The chemical problem at this site is to cover exposed hydrophobic side chains while satisfying the polar and charged groups between them. The target is a Lachnospiraceae protein containing a phosphotransferase system EIIB component type 2/3 domain, and the binder is a nanobody. Nothing here is measured: all structures and outcomes are computed predictions.

Target sequence: MKKVKILVACGTGINTSTIVCEEVKDICAKAGIPVDIIHCSTNEIPLNADMVDLVCPANAYRQEINKPVLSLVEFVTGIGKEKKAAILVEKLRELAGE

Starting nanobody, numbered sequentially with no antibody scheme: QVQLVESGGGLVQAGGSLRLSCTASGYTFSRYNEAWYRQAPGKERELVAAINPRGKILYADSVKGRFTISRDNTKNTVSLQMDSLKPEDTAVYYCNAVFLSFRDYARYEFWGQGTQVTVSS

Backbone model:
Amino acid sequence: MKKVKILVACGTGINTSTIVCEEVKDICAKAGIPVDIIHCSTNEIPLNADMVDLVCPANAYRQEINKPVLSLVEFVTGIGKEKKAAILVEKLRELAGE
Amino acid sequence: QVQLVESGGGLVQAGGSLRLSCTASGYTFSRYNEAWYRQAPGKERELVAAINPRGKILYADSVKGRFTISRDNTKNTVSLQMDSLKPEDTAVYYCNAVFLSFRDYARYEFWGQGTQVTVSS
């Protein structure tokens, strides 16, 4: 399996991206998917997207970029988290070339 | 230990040009995103231009087509060529460097002290 690189992004001045990063890490460990994760603020996505395989904003991100985007706002709100985790695993397996 | 030193600011007439330079030391320059920000009196600091390690460049809409960012990894220098300057470009310009680490999820961010750019009518 290819090691998938993920950019997690959140709003300014918050530890939300760290929480989301740890949840993504836990989900991937349980699913056996090797990943590398970085995090940044939402406004830094356009500068950093070319260095990753998947962009995961912790909000409703609407800017078009040449990378797959999967919002993880559910990991912040806690609502619908299990369903989004399944979607994340499916996307990561696709990117890893399962 | 880490230093970002800006130079090239000054007073210039509208329509003129300036070239800002930022020389970096104390970190692995080639691995960092490099950027210029500016802050005018009474306003929030805003991004002007940024360049990542792979050469991806972003400009603020207000400077696109007039400003050019470049980096020289052999001299540890990021530069901002500012052409067709307007009074609205008057601000303190800051050099910024950011590294996002896959190893420890850490963000390493450094700022210069700033250089004044003043554009007279």

At the start, the binder's CDR1 and CDR2 loops gather around target Leu47, Asn48 and Asp50. CDR3 lies along the strand carrying target Ile37, Ile38 and His39, and its Arg107 forms a salt bridge with target Glu44. Each mutant is built on the baseline, the best design so far. Edited positions always belong to the binder.

## Mutant 1: positions 53 and 100

The modeled complex suggests that proline 53 to tyrosine with leucine 100 to isoleucine greatly loosens binding. In the baseline, Pro53 grazes target Met51, and Leu100 rests against target Ile38 and Asn48. The mutant cannot be placed reliably, so its contacts are unknown and neither edit can be singled out.

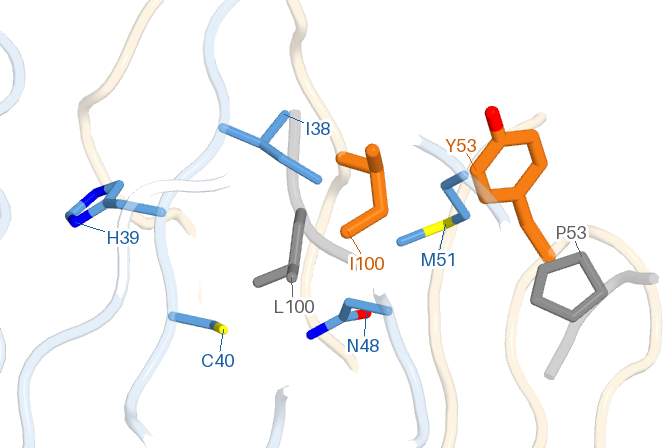
Proline 53 to tyrosine and leucine 100 to isoleucine near target Ile38, Asn48 and Met51, with old side chains gray, new ones orange and target residues blue. Here and below, any dashes link polar atoms that lie close in one sampled model; some don't hold up in repeat predictions, and the text doesn't count them.

## Mutant 2: positions 50 and 54

Should alanine 50 to isoleucine and arginine 54 to phenylalanine be adopted, the predicted hold is far weaker. Ala50 lies against target Leu47, and Arg54 hydrogen-bonds to the backbone of target Asp50. No dependable pose emerges. Isoleucine may crowd the contact, and phenylalanine has no side-chain hydrogen bond to offer.

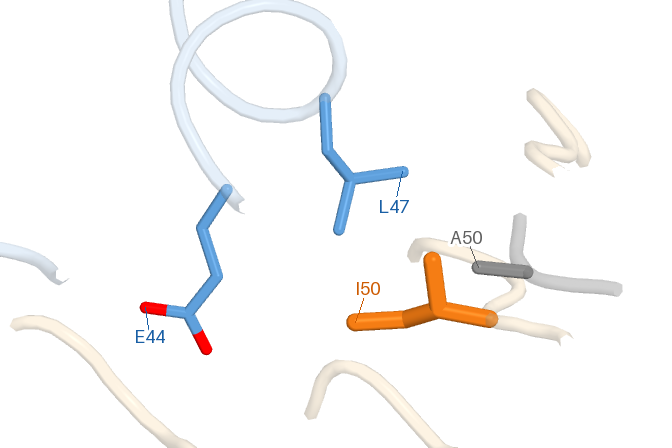
Alanine 50 to isoleucine, with target Glu44 and Leu47.

## Mutant 3: position 56

The lysine 56 to leucine mutant shows essentially unchanged predicted binding. Lys56 only brushes target Pro46, Leu47 and Asp50. Leucine settles against the last two, and binder Leu100 gains contact with target Cys40. The extra packing brings no clear benefit, and the baseline stays.

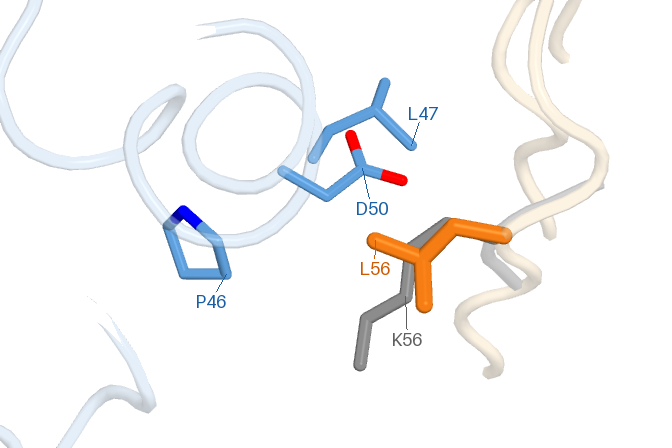
Lysine 56 to leucine, with target Pro46, Leu47 and Asp50.

## Mutant 4: position 33

With asparagine 33 to tyrosine, modeled binding appears diminished. Asn33, in CDR1, touches target Leu47 and hydrogen-bonds to target Asn48. The mutant's position on the target is uncertain, but a large ring probably cannot reproduce the geometry of a short amide.

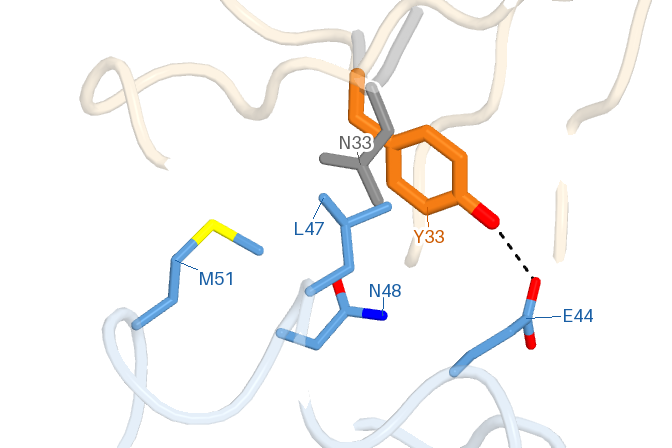
Asparagine 33 to tyrosine, with target Glu44, Leu47 and Asn48.

## Mutant 5: positions 53 and 54

The model suggests that proline 53 to isoleucine with arginine 54 to tyrosine loosens binding. These CDR2 residues normally meet target Met51 and Asp50, and the mutant has no trustworthy pose. Losing proline's backbone constraint or arginine's hydrogen bond could each be responsible.

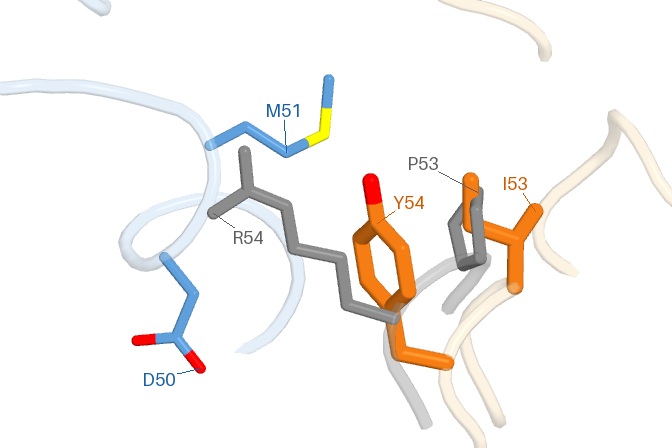
Proline 53 to isoleucine and arginine 54 to tyrosine, with target Asp50 and Met51.

## Mutant 6: position 51

If isoleucine 51 to leucine is adopted, the target is expected to be held more weakly. Either side chain only skims target Leu47, yet the pose shifts. Binder Asn33 and Ala50 leave target Leu47, and binder Asn52 loses its hydrogen bond to target Asp50. New hydrogen bonds from binder Asn33 and Tyr37 to target Glu44 apparently do not compensate. Ile51 may matter by supporting the shape of CDR2.

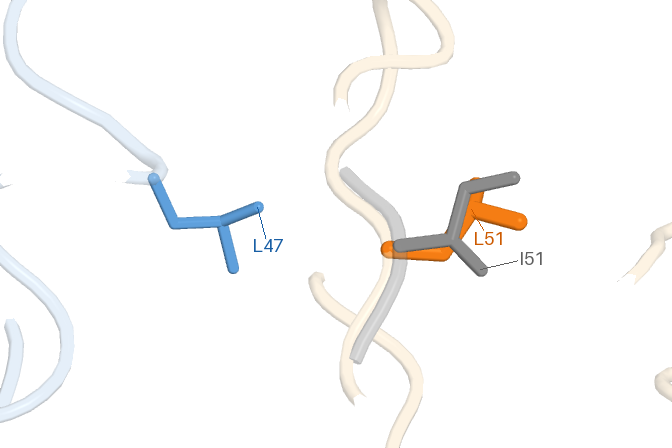
Isoleucine 51 to leucine near target Leu47, with the old binder laid onto the new pose.

## Mutant 7: position 33

The asparagine 33 to lysine mutant shows greatly reduced predicted binding. No reliable arrangement replaces the one in which Asn33 meets target Leu47 and Asn48. Lysine can donate hydrogen bonds, but it is long and charged, so polarity alone seems insufficient here.

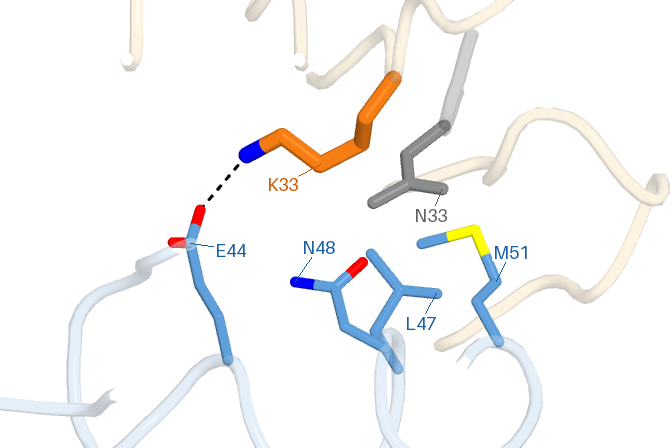
Asparagine 33 to lysine, with target Glu44, Leu47 and Asn48.

## Mutant 8: positions 33 and 54

In the presence of asparagine 33 to threonine and arginine 54 to isoleucine, computed binding appears sharply diminished. The edits remove the side chains that hydrogen-bond to target Asn48 and the backbone of target Asp50. With the pose unresolved and the edits paired, we cannot tell what threonine alone would do.

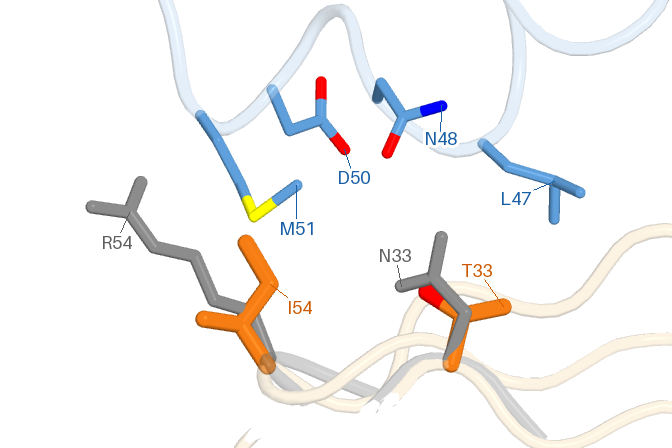
Asparagine 33 to threonine and arginine 54 to isoleucine, with target Leu47, Asn48 and Asp50.

## Mutant 9: positions 53 and 100

The modeled complex suggests that proline 53 to threonine with leucine 100 to tyrosine loosens binding. Thr53, like proline, grazes target Met51. Tyr100 keeps leucine's contacts, reaches target Cys40 and hydrogen-bonds to target Asn48. However, binder Phe102 leaves target Val52, and binder Arg54 approaches the like charge of target Lys5. These costs may outweigh the local gains.

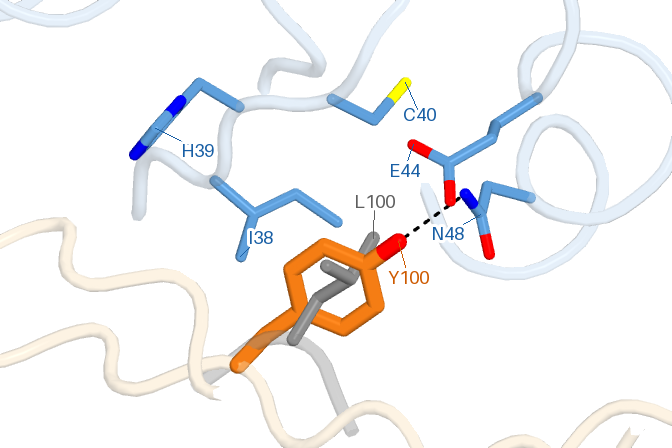
Leucine 100 to tyrosine, with target Ile38, Cys40 and Asn48.

## Mutant 10: positions 56 and 58

Should lysine 56 to leucine and leucine 58 to threonine be adopted, the predicted hold is tighter. Leu56 rests on target Leu47, while Thr58 only brushes target Pro46 and Leu47, which Leu58 covered. Binder Arg54 trades its backbone hydrogen bond for packing and a salt bridge with target Asp50, and binder Tyr105 reaches target Glu22.

Leu56 alone made little difference, so the gain seems to need Thr58, alone or in combination. The smaller residue may let CDR2 settle differently. Both edits enter the baseline.

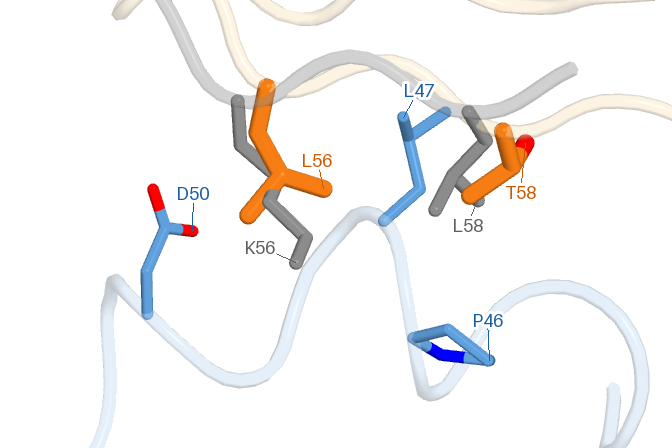
Lysine 56 to leucine and leucine 58 to threonine, with target Pro46, Leu47 and Asp50.

## Mutant 11: position 31

The arginine 31 to glutamate mutant shows reduced predicted binding. Neither side chain makes lasting contact with the target, so contacts do not explain this result. The charge reversal might act at a distance or alter CDR1.

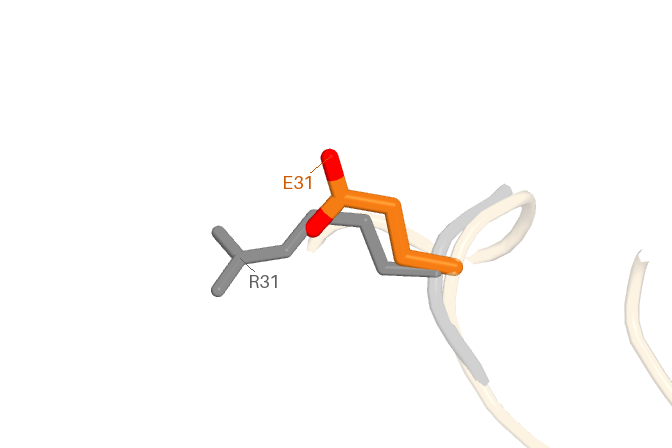
Arginine 31 to glutamate, with no target residue close enough to draw.

## Mutant 12: position 105

With tyrosine 105 to threonine, modeled binding appears enhanced. Tyr105 spreads over target Cys21, Glu22 and Ile37 through His39, hydrogen-bonding to Glu22. Thr105 still touches target Cys21 and Ile37, and hydrogen-bonds to target Lys25 and the Ile37 backbone, while its own backbone bonds to target His39. Binder Phe102 also reaches target Met51.

A short hydroxyl side chain plausibly lets CDR3 sit closer to the strand. Thr105 joins the baseline.

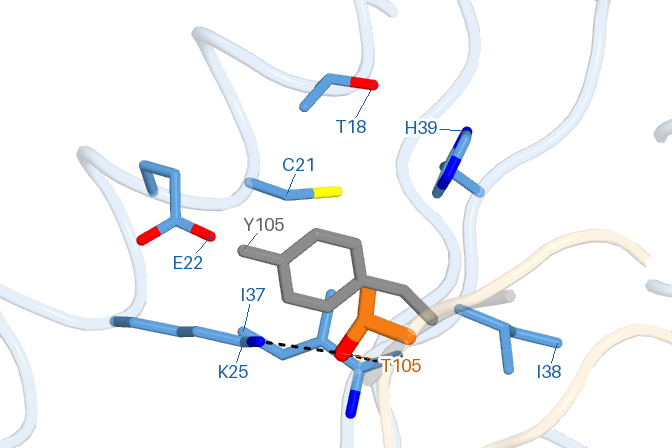
Tyrosine 105 to threonine, with target Cys21, Glu22, Lys25, Ile37 and His39.

## Mutant 13: positions 54 and 102

The model suggests that arginine 54 to leucine with phenylalanine 102 to aspartate greatly loosens binding. Leu54 still touches target Asp50 and Met51 but forms no salt bridge. Phe102 covers target Lys5, Asp36, Ile37, Ile38, Met51 and Val52, whereas Asp102 meets only Asp36, a like charge. Lost pairing, lost packing and repulsion may all contribute.

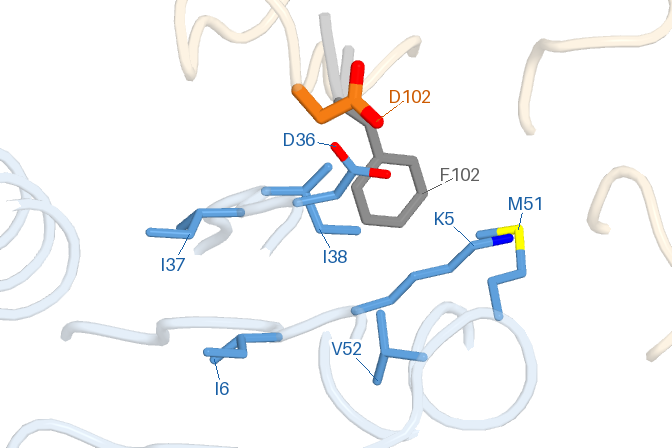
Phenylalanine 102 to aspartate, with target Lys5, Asp36, Ile38 and Val52.

## Mutant 14: positions 54 and 102

If arginine 54 to tyrosine and phenylalanine 102 to valine are adopted, the expected hold is much weaker. Tyr54 makes no stable contact, and Val102 no longer reaches target Ile37, Met51 or Val52. Binder Asn52 loses its bond to target Asp50, and binder Thr58 replaces Leu56 against target Leu47. Valine may be too small, though the salt bridge is missing too.

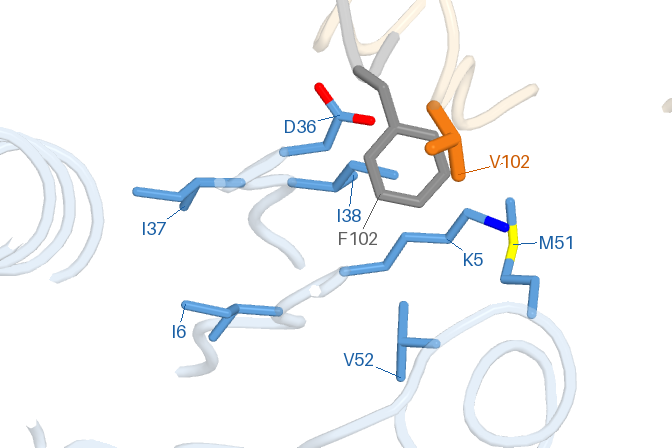
Phenylalanine 102 to valine, with target Lys5, Asp36, Ile38 and Val52.

## Mutant 15: position 100

The leucine 100 to isoleucine mutant shows greatly reduced predicted binding. Ile100 keeps target Ile38 but exchanges Asn48 and Met51 for Cys40. Binder Phe102 loses target Ile37, and binder Thr105 loses target Cys21 and its bond to Lys25. The residues are isomers, so shape is the likely cause: branching nearer the backbone may unseat CDR3.

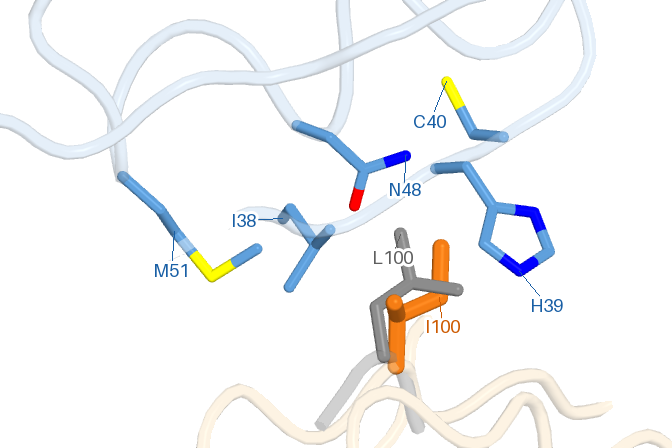
Leucine 100 to isoleucine, with target Ile38, Cys40, Asn48 and Met51.

## Mutant 16: positions 102 and 105

In the presence of phenylalanine 102 to tyrosine and threonine 105 to tyrosine, computed binding appears strongly diminished. Tyr102 hydrogen-bonds to the backbone of target Met51 but gives up packing against Met51 and Val52. Tyr105 keeps the backbone bond to target His39 and loses the bonds to Lys25 and Ile37. Undoing mutant 12 probably explains part of the drop, leaving the share of Tyr102 uncertain.

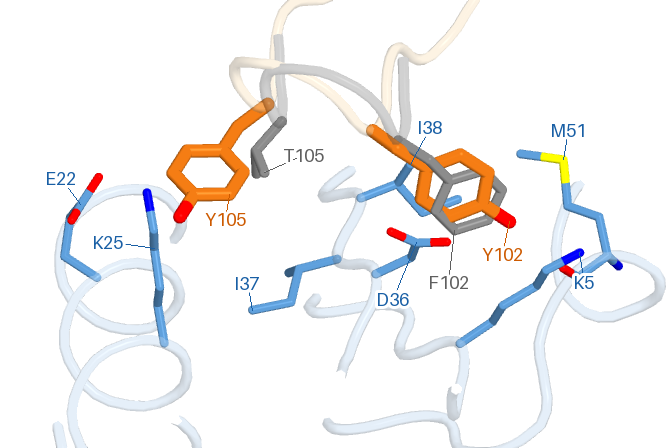
Phenylalanine 102 to tyrosine and threonine 105 to tyrosine, with target Lys25, Ile37 and Met51.

## Mutant 17: position 54

The modeled complex suggests that arginine 54 to lysine loosens binding. Arg54 lies against target Asp50 and Met51 and forms a salt bridge with Asp50, which Lys54 merely grazes. The charge is conserved, so arginine's reach and broad guanidinium group seem to matter.

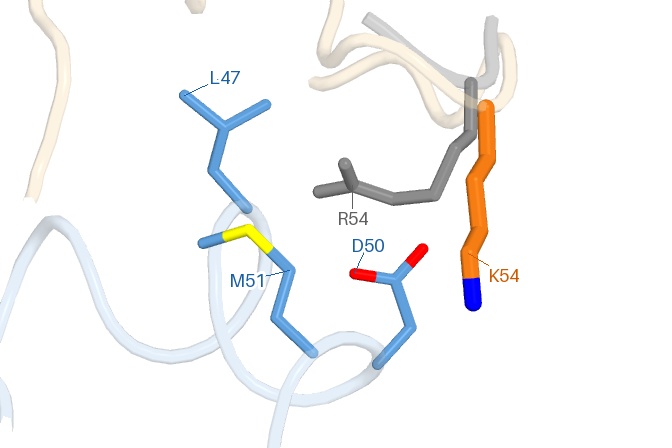
Arginine 54 to lysine, with target Asp50 and Met51.

## The resulting design

The best design is mutant 12, carrying lysine 56 to leucine, leucine 58 to threonine and tyrosine 105 to threonine. It is predicted to bind far better than the starting nanobody, with moderate confidence in the modeled interface.

Final sequence: QVQLVESGGGLVQAGGSLRLSCTASGYTFSRYNEAWYRQAPGKERELVAAINPRGLITYADSVKGRFTISRDNTKNTVSLQMDSLKPEDTAVYYCNAVFLSFRDTARYEFWGQGTQVTVSS

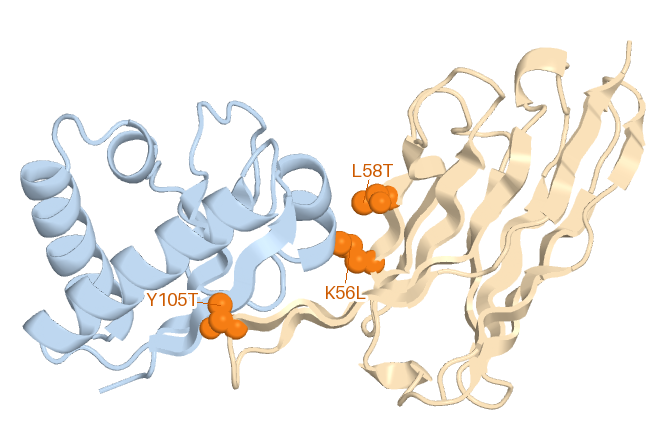
The whole final complex, with the target pale blue, the binder pale orange and the side chains changed from the start as orange spheres.

Around target Leu47, Asn48 and Asp50, the predictions favor short amides at binder positions 33 and 52, arginine at 54, and leucine at 56 paired with threonine at 58. Binder Ile51 is preferred to leucine despite its faint contact. Binder Ala50 and Pro53 are retained, although neither was tested alone.

Along the target strand, they favor leucine at binder position 100 and a small hydroxyl side chain, threonine, at 105. Phenylalanine at 102 spans the patch from target Lys5 to Val52, though its replacements all came with other edits. Binder Arg107 supplies the salt bridge to target Glu44 and was never varied.

The predictions argue against bulk or charge at binder position 33, glutamate at 31, isoleucine at 100 and probably an acid facing target Asp36. Even conservative swaps can disturb neighboring contacts, so this target appears to favor exact side-chain shape and well-placed polar groups over added bulk.